Researcher: The target is prepilin peptidase-dependent protein A from Gammaproteobacteria.

Target sequence: MQSFFAYLAGKAIFRRRARANRRGILDAMNREHGYTLMETLVTLTLMMILSVGGLYGWQRWQQQQRLWQTAVQVRDFLLFLRDDANAYNRDRVLRVGQDEVGWCLSAEGEGPDCASGTSFTLRPRWPGITLAGVTPGLGFYGLRSTAWAGNLRLQSAAGSWSIVISHWGRIRLCRSDSAGGCQ

Starting nanobody, numbered sequentially along the chain: EVQLQASGGGFVQPGGSLRLSCAASGSTSSVFNIGWFRQAPGKEREFVSAINTYNGDISYYADSVKGRFTISRDNSKNTVYLQMNSLRAEDTATYYCAPQTDGSWYWDYDYWGQGTQVTVSS

Here is the predicted structure of the unmutated complex.
């Protein structure tokens, strides 16, 4: 006990001599050991900014993935139609249908039947992706192992993709207006 | 660049016939398909017929004209014809022809020109 009081008394004497430095020490202690109202407000503001940025980035990324996956789905459907046309020496001509749910692609029968549910009918998995254009008569001619050259364009808030079919039946995914961006 | 000119339009009575011509000039070696489109006043452009000029005489028709219209080609004249039979009032429109090239994802709407007017009325 006596050593503790002597220690505190010595610290009080030094406090008088260090009066100008005491303000600097107290400011440093506030910065190092406590949450001020200012520090709390800055932290909450940064968390809100990061949360808004994160939500926006996630939504944009998700829309891009949905568009890309739909483009891949259409490409794979066209690959299937080409293989069917060649395997059975028959023509598979693509038709565009529309119903209350959305657009569909069909390659069976005289008209599109979006409700058929067969492997010759494709529906997009997500809303908000539009079929902005389809080359008329697009399809595959199995007897000649050729295709009607053309494209399909998919569009959404995230951008656009084109599925391009060459005369020889090569199918490529291209971003927007860039032939050099084809895979 | 390829240039297409549609001609042969006119006035005809219902049930009548017309033959449209699409003459191609310029750089035609890259054209794989030639198609006919039509646009009535206040309506969107619609596909009528097309012919694949590379793989022989493969032709395609819209359902509304199937069995009435015949598309054909004369290679010696670089000309595509659309024979329109059994014309109806709903066939009244401006008719356009358009080219398609391999590796292009354009149904080249910027190259369609003025078109030719077909009017079907009694």
């Amino acid at each position: 006990m006596q050593s503790f009081f002597a220690y505190l008394a010595g610290k009080a004497i030094f406090r008088r001599r260090a009066r100008a430095n005491r303000r600097g020490i107290l400011d440093a202690m506030n910065r190092e050991h406590g949450y001020t109202l200012m520090e709390t407000l800055v932290t909450l503001t940064l968390m809100m900014i990061l949360s808004v940025g994160g939500l926006y980035g996630w939504q944009r990324w998700q829309q891009q993935q949905r568009l890309w996956q739909t483009a891949v789905q259409v490409r794979d459907f066209l690959l299937f139609l080409r293989d069917d046309a060649n395997a059975y020496n028959r023509d598979r001509v693509l038709r565009v249908g529309q119903d209350e749910v959305g657009w569909c692609l069909s390659a069976e029968g005289e008209g599109p039947d979006c409700a058929s549910g067969t492997s010759f009918t494709l529906r997009p998995r997500w809303p908000g992706i539009t079929l902005a254009g389809v080359t008329p008569g697009l399809g595959f001619y199995g007897l000649r192992s050729t295709a009607w050259a053309g494209n399909l364009r998919l569009q959404s808030a995230a951008g656009s993709w084109s599925i391009v079919i060459s005369h020889w039946g090569r199918i490529r995914l291209c971003r927007s207006d860039s032939a050099g961006g084809c895979q | 660049e390829v240039q297409l000119q549609a001609s042969g339009g006119g006035f005809v009575q219902p049930g009548g016939s017309l033959r449209l011509s699409c003459a191609a000039s310029g750089s035609t070696s890259s054209v794989f398909n030639i198609g006919w489109f039509r646009q009535a006043p206040g309506k969107e452009r619609e596909f009528v017929s097309a012919i694949n000029t590379y793989n022989g005489d493969i032709s395609y028709y819209a359902d509304s004209v199937k069995g009435r219209f015949t598309i054909s080609r004369d290679n010696s004249k670089n000309t595509v014809y659309l024979q329109m039979n059994s014309l109806r009032a709903e066939d009244t429109a401006t008719y356009y022809c358009a080219p398609q090239t391999d590796g292009s994802w354009y149904w080249d709407y910027d190259y369609w020109g003025q078109g030719t007017q077909v009017t079907v009325s009694s």

All structures and changes in binding here are predictions, not measurements.

True or false: I51D in CDR2 together with D102L in CDR3 would boost the nanobody's predicted affinity.

Modeller: False; predicted affinity goes down, and the starting design remains the parent sequence. I51 only grazes the target's W148, while D102 rests against target S166 and hydrogen-bonds to the backbone of H167. Leucine's side chain cannot make that bond, and aspartate at 51 may disturb the nanobody's fold. The mutant has no reliable pose, and the two effects cannot be separated.

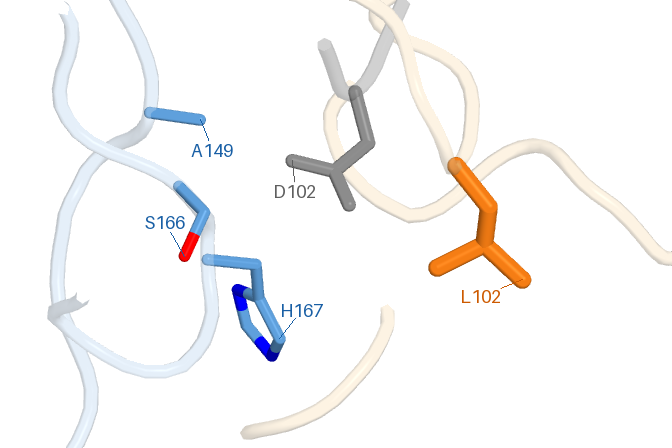
D102L beside target A149, S166 and H167, with the old side chain gray, the new one orange and target residues blue. Each close-up shows one of several predicted models, with close polar atoms joined by dashes; the text follows the consensus of the predictions, so the two can differ.

Researcher: If the binder carried N33Q in CDR1, would its binding get stronger?

Modeller: Yes, it is predicted to get much stronger, and this mutant becomes the parent sequence. N33 lies against the target's W148. Glutamine keeps that contact and adds a hydrogen bond to it, probably because the extra methylene lets the amide reach. In CDR3, D108 gains a salt bridge with target R153, while W105 loses its backbone hydrogen bond to target N151 and its contact with D177.

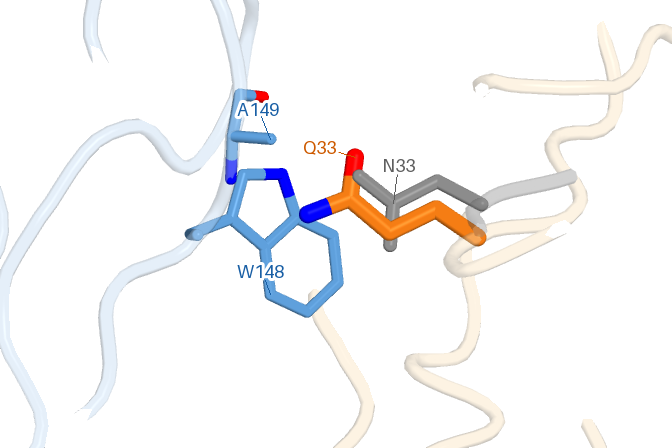
N33Q with target W148 and A149.

Researcher: Is Q33F better, worse or the same as the parent sequence?

Modeller: Far worse, by prediction, so Q33 stays. No dependable pose emerges. Phenylalanine might seem a natural partner for the target's W148, but it gives up glutamine's hydrogen bonding, and its rigid ring may be too bulky here.

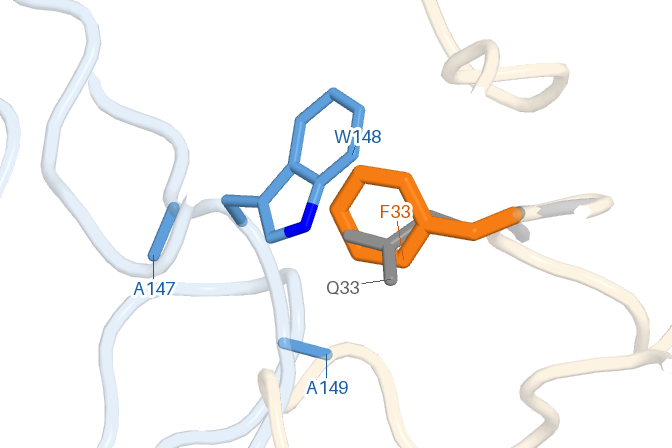
Q33F laid onto the earlier design's pose, with target A147, W148 and A149.

Researcher: Is binding preserved with F32S in CDR1 plus S104G in CDR3?

Modeller: Preserved and improved in the prediction, so both mutations join the parent sequence. F32 leans on the target's H167, whereas serine only brushes H167 and A149. S104 has no consistent contact, and glycine just skims target N151. The binder's D108 also loses its salt bridge. These contacts don't explain the gain, and neither mutation can be credited alone.

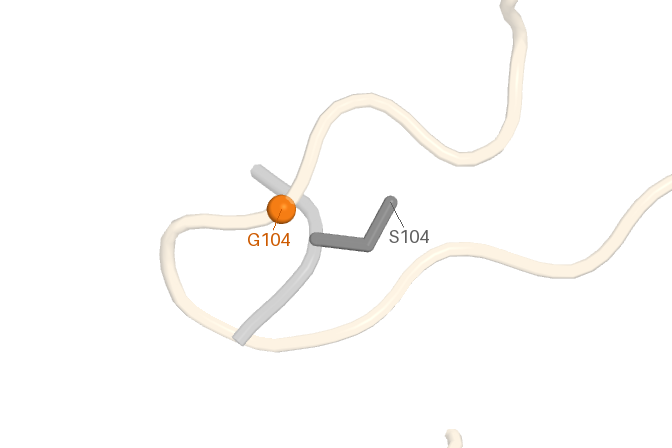
S104G, with no target residue close enough to draw.

Researcher: For binding, is Q33G an upgrade or a downgrade?

Modeller: A large predicted downgrade, and it is dropped. In the current parent sequence, Q33 sits against target W148 and A149 and hydrogen-bonds to the A149 backbone. Glycine loses all of that. The binder's S32 and Q100 pick up hydrogen bonds to target H167 and W148, respectively, but apparently cannot make up for the missing side chain.

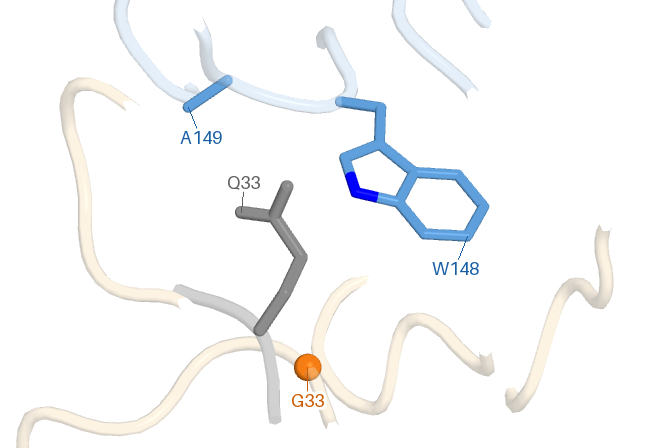
Q33G with target W148 and A149.

Researcher: True or false: S32Q would raise the expected affinity.

Modeller: False; expected affinity falls, so S32 stays. Both residues make only glancing contact with target A149 and H167, and the changes appear nearby. The binder's Q33 gains a hydrogen bond to target W148 but stops resting on A149, and D102 loses its contact with target S166 and its bond to the H167 backbone. The longer side chain may unsettle its neighbours.

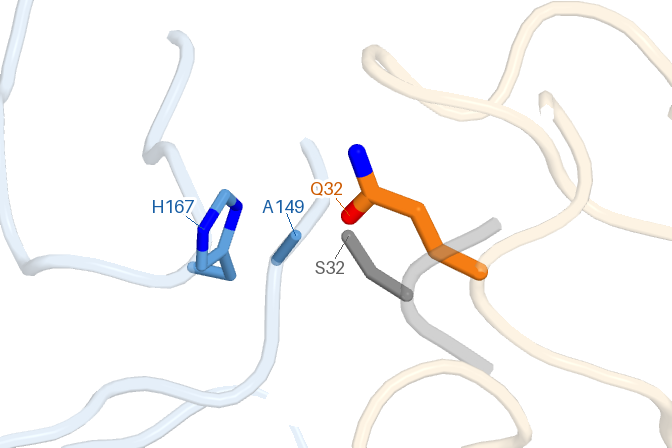
S32Q with target A149 and H167.

Researcher: Would Y54N in CDR2 make binding stronger?

Modeller: No, it is predicted to weaken instead, and Y54 is kept. Tyrosine lies against the target's H167, while the smaller asparagine scarcely reaches H167 or R144. The salt bridge from framework D63 to target R95 also disappears. A broad ring probably covers the histidine better than a short amide can.

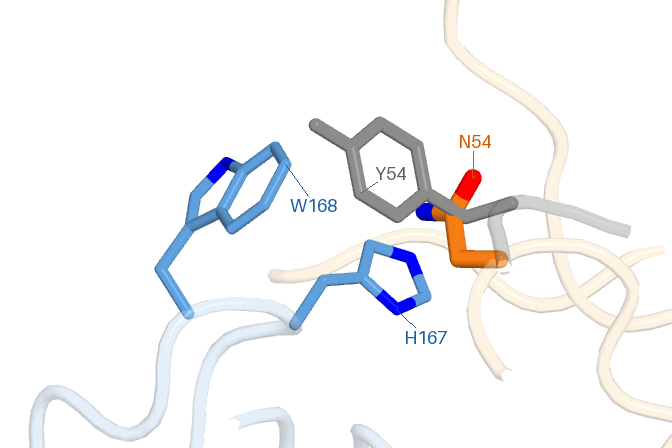
Y54N with target H167 and W168.

Researcher: How does Y54F, combined with S30N in CDR1, compare with the parent sequence?

Modeller: About the same in predicted binding, so neither is adopted. Position 30 makes no lasting contact either way. The pose shifts, and F54 meets target T146 and W168 as well as H167. The binder's S32 and Q33 gain contacts with H167 as D102 loses its hold there, and N55 hydrogen-bonds to target R144. Alongside Y54N, this suggests that the ring matters more than the hydroxyl.

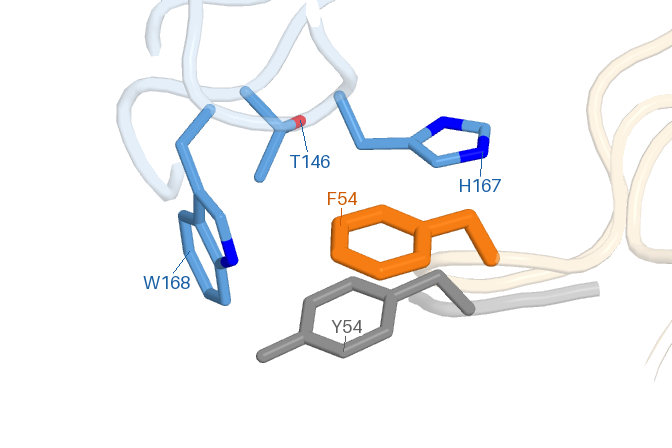
Y54F with target T146, H167 and W168.

Researcher: Does binding survive A50I in CDR2?

Modeller: No, it is sharply reduced in the prediction, and A50 stays. Alanine's methyl group sits directly against the target's W148. The isoleucine mutant has no trustworthy pose, which suggests there is too little room for a branched side chain, even a hydrophobic one.

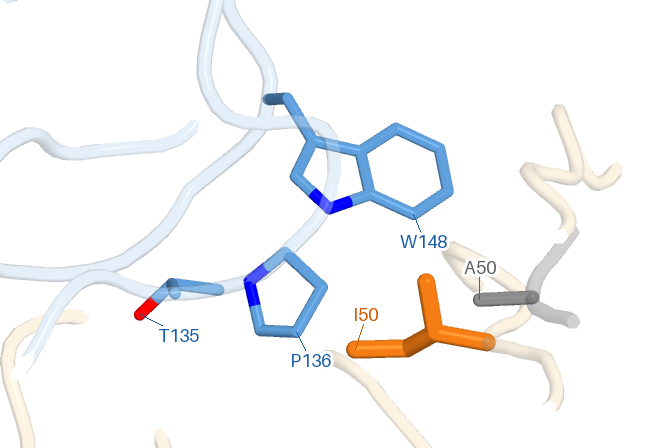
A50I with target T135, P136 and W148.

Researcher: Is G56P in CDR2 an upgrade or a downgrade?

Modeller: A predicted upgrade, and it enters the parent sequence. Neither residue makes steady contact with the target. Elsewhere, the binder's I58 gains contact with target T146 and Y106 with target P136, while Q33 loses its bond to the A149 backbone. Proline restricts the backbone, so it may hold CDR2 in a shape that suits the surface.

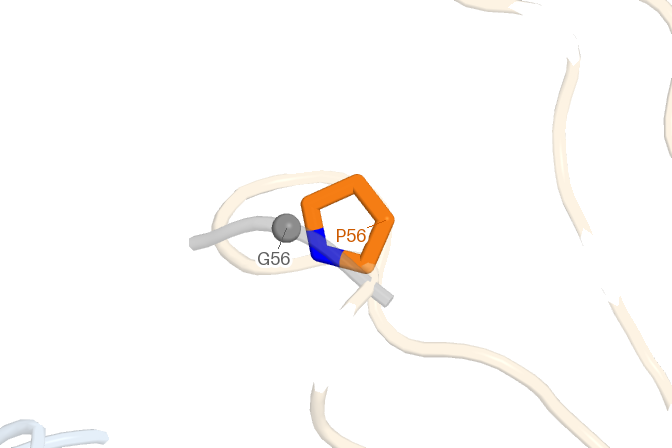
G56P, with no target residue near enough to show.

Researcher: True or false: N55F with I58V, both in CDR2, would increase the computed affinity.

Modeller: False; computed affinity drops, and the parent sequence stands. F55 keeps asparagine's contact with target R144 and adds T146. I58 spans target Y141, R144, T146 and W148, but the shorter valine reaches only Y141 and W148. New hydrogen bonds from the binder's Q33 and W105 don't rescue the mutant. Poorer packing at 58 is a plausible cause, though F55 could also be responsible.

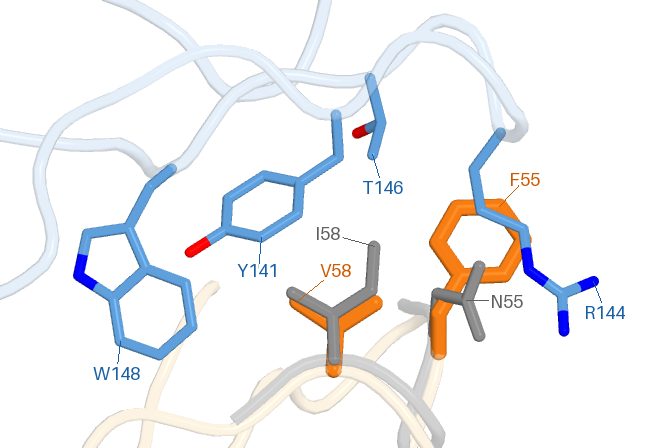
I58V and N55F with target Y141, R144, T146 and W148.

Researcher: If the binder carried S59T in CDR2, would it bind more tightly?

Modeller: No, predicted binding stays about the same, and S59 is retained. Serine and threonine both only graze the target's W148, so the added methyl seems to have little to press against.

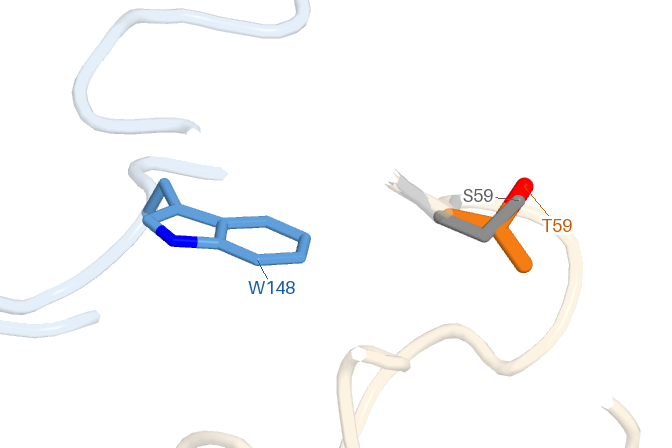
S59T with target W148.

Researcher: Is D108N in CDR3 better, worse or the same?

Modeller: Much the same, as modelled, so D108 stays. In this parent sequence it again forms a salt bridge with target R153. Neutral asparagine loses that, and the binder's W105 also leaves R153, while framework Y60 gains a hydrogen bond to target R95. The salt bridge appears dispensable, perhaps because water competes for both charges.

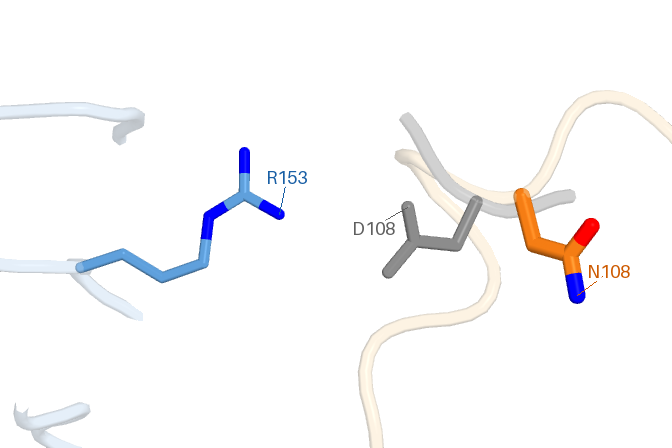
D108N with target R153.

Researcher: Is binding preserved with G104R?

Modeller: Yes, it is predicted to be essentially preserved, and the parent sequence is unchanged. G104 now hydrogen-bonds to target N151 through its backbone, whereas arginine finds no stable partner. The binder's W105 trades target R153 for V164, and D102 loses its packing against H167. The loop seems able to rearrange at little cost.

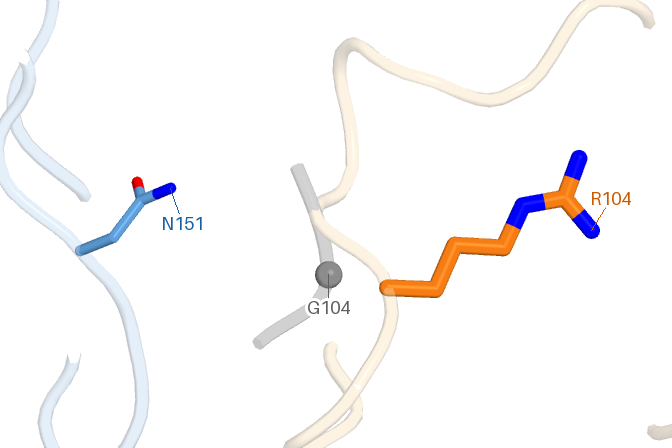
G104R with target N151.

Researcher: Is Y106G in CDR3 an upgrade or a downgrade?

Modeller: Neither; it is a sideways move in the prediction and is not carried forward. Tyrosine covers target T135 and P136, and glycine gives that up. The binder's D102 exchanges its earlier hydrogen bonds to target H167 for a backbone-to-backbone one and leaves S166. Meanwhile Q100 meets target A149, and the G103 backbone bonds to target R172. These new contacts may offset the lost ring.

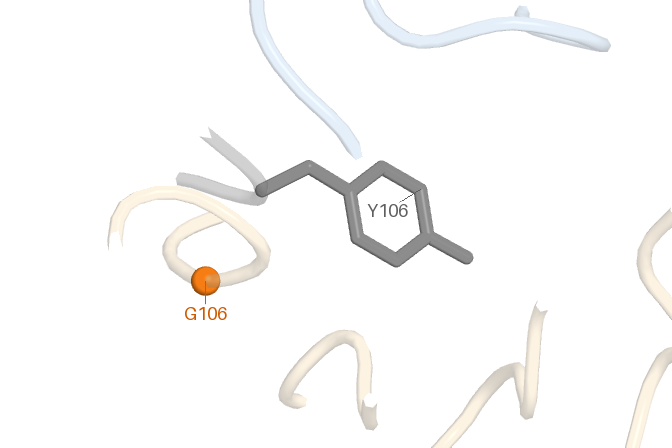
Y106G, with the old binder laid onto the new pose and no target residue close enough to draw.

Researcher: True or false: I51Y with N52I in CDR2 would boost the predicted affinity.

Modeller: False; predicted affinity stays about level, so neither is kept. Position 51 still only skims the target's W148, and I52 rests against it as asparagine does. The binder's Q33 gains hydrogen bonds to target W148 and A149, and Y54 reaches T146, while I58 loses target R144. In this pairing, at least, position 52 does not seem to need its amide.

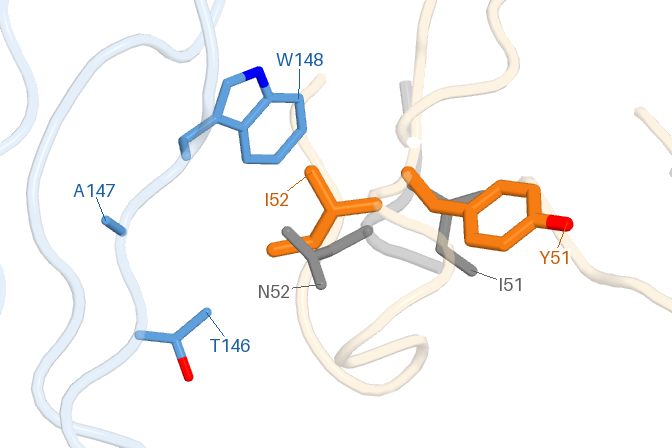
N52I and I51Y with target T146, A147 and W148.

Researcher: Would Q33E together with G103M in CDR3 strengthen binding?

Modeller: No, it is expected to weaken greatly, and the parent sequence stands. Q33 lies against target W148, and G103 lightly touches target N151 and V164. The mutant yields no convincing pose. Glutamate has glutamine's shape but puts a charge beside the tryptophan and cannot donate a side-chain hydrogen bond, while methionine adds bulk to the loop. Either could be the cause.

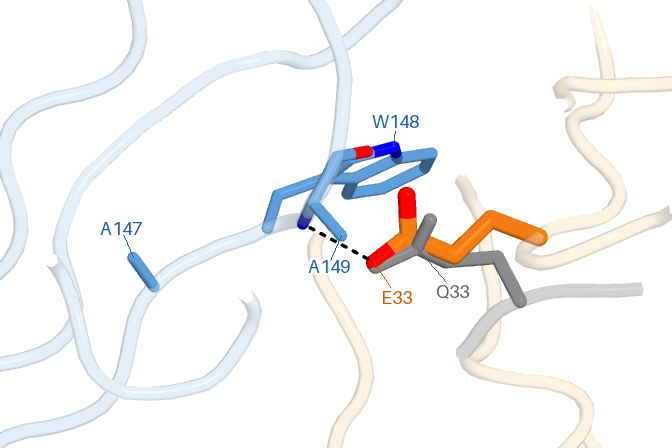
Q33E with target A147, W148 and A149.

Researcher: Which design comes out best overall?

Modeller: The one carrying F32S, N33Q, G56P and S104G. It is predicted to bind far better than the starting nanobody, with a confidently modelled interface.

Final sequence: EVQLQASGGGFVQPGGSLRLSCAASGSTSSVSQIGWFRQAPGKEREFVSAINTYNPDISYYADSVKGRFTISRDNSKNTVYLQMNSLRAEDTATYYCAPQTDGGWYWDYDYWGQGTQVTVSS

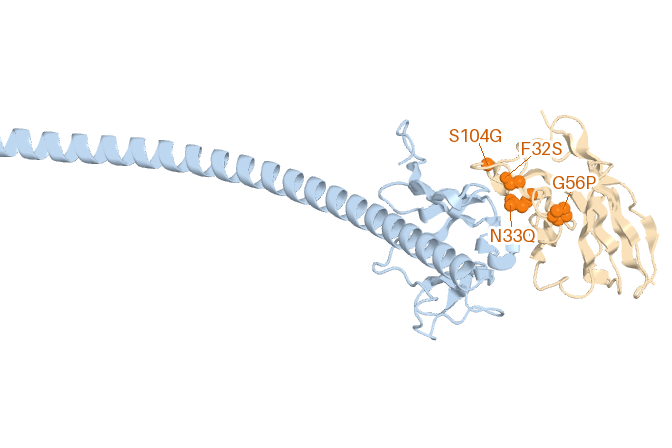
The whole final complex, with the target pale blue, the binder pale orange and side chains that differ from the start as orange spheres.

Researcher: What does this target want from a binder?

Modeller: The predictions favor a close fit around the target's W148, which the binder surrounds with Q33, A50, N52, I58 and Y60. Position 33 does best with glutamine, long and polar but neutral. Position 50 prefers small alanine to isoleucine, and 58 probably benefits from isoleucine's reach.

At the target's H167, they favor an aromatic ring at binder position 54 and serine over glutamine at 32. D102 supplies hydrogen bonds there, although its own contribution is not isolated. Proline at 56 helps without touching the target.

Binder F47 and Y60 cover target P136, and D57 and D63 pair with target R144 and R95, but none of these is varied. Positions 59, 104, 106 and 108 tolerate the substitutions tried. The clearest things to avoid are glycine or phenylalanine at 33, added bulk at 50 and loss of the ring at 54.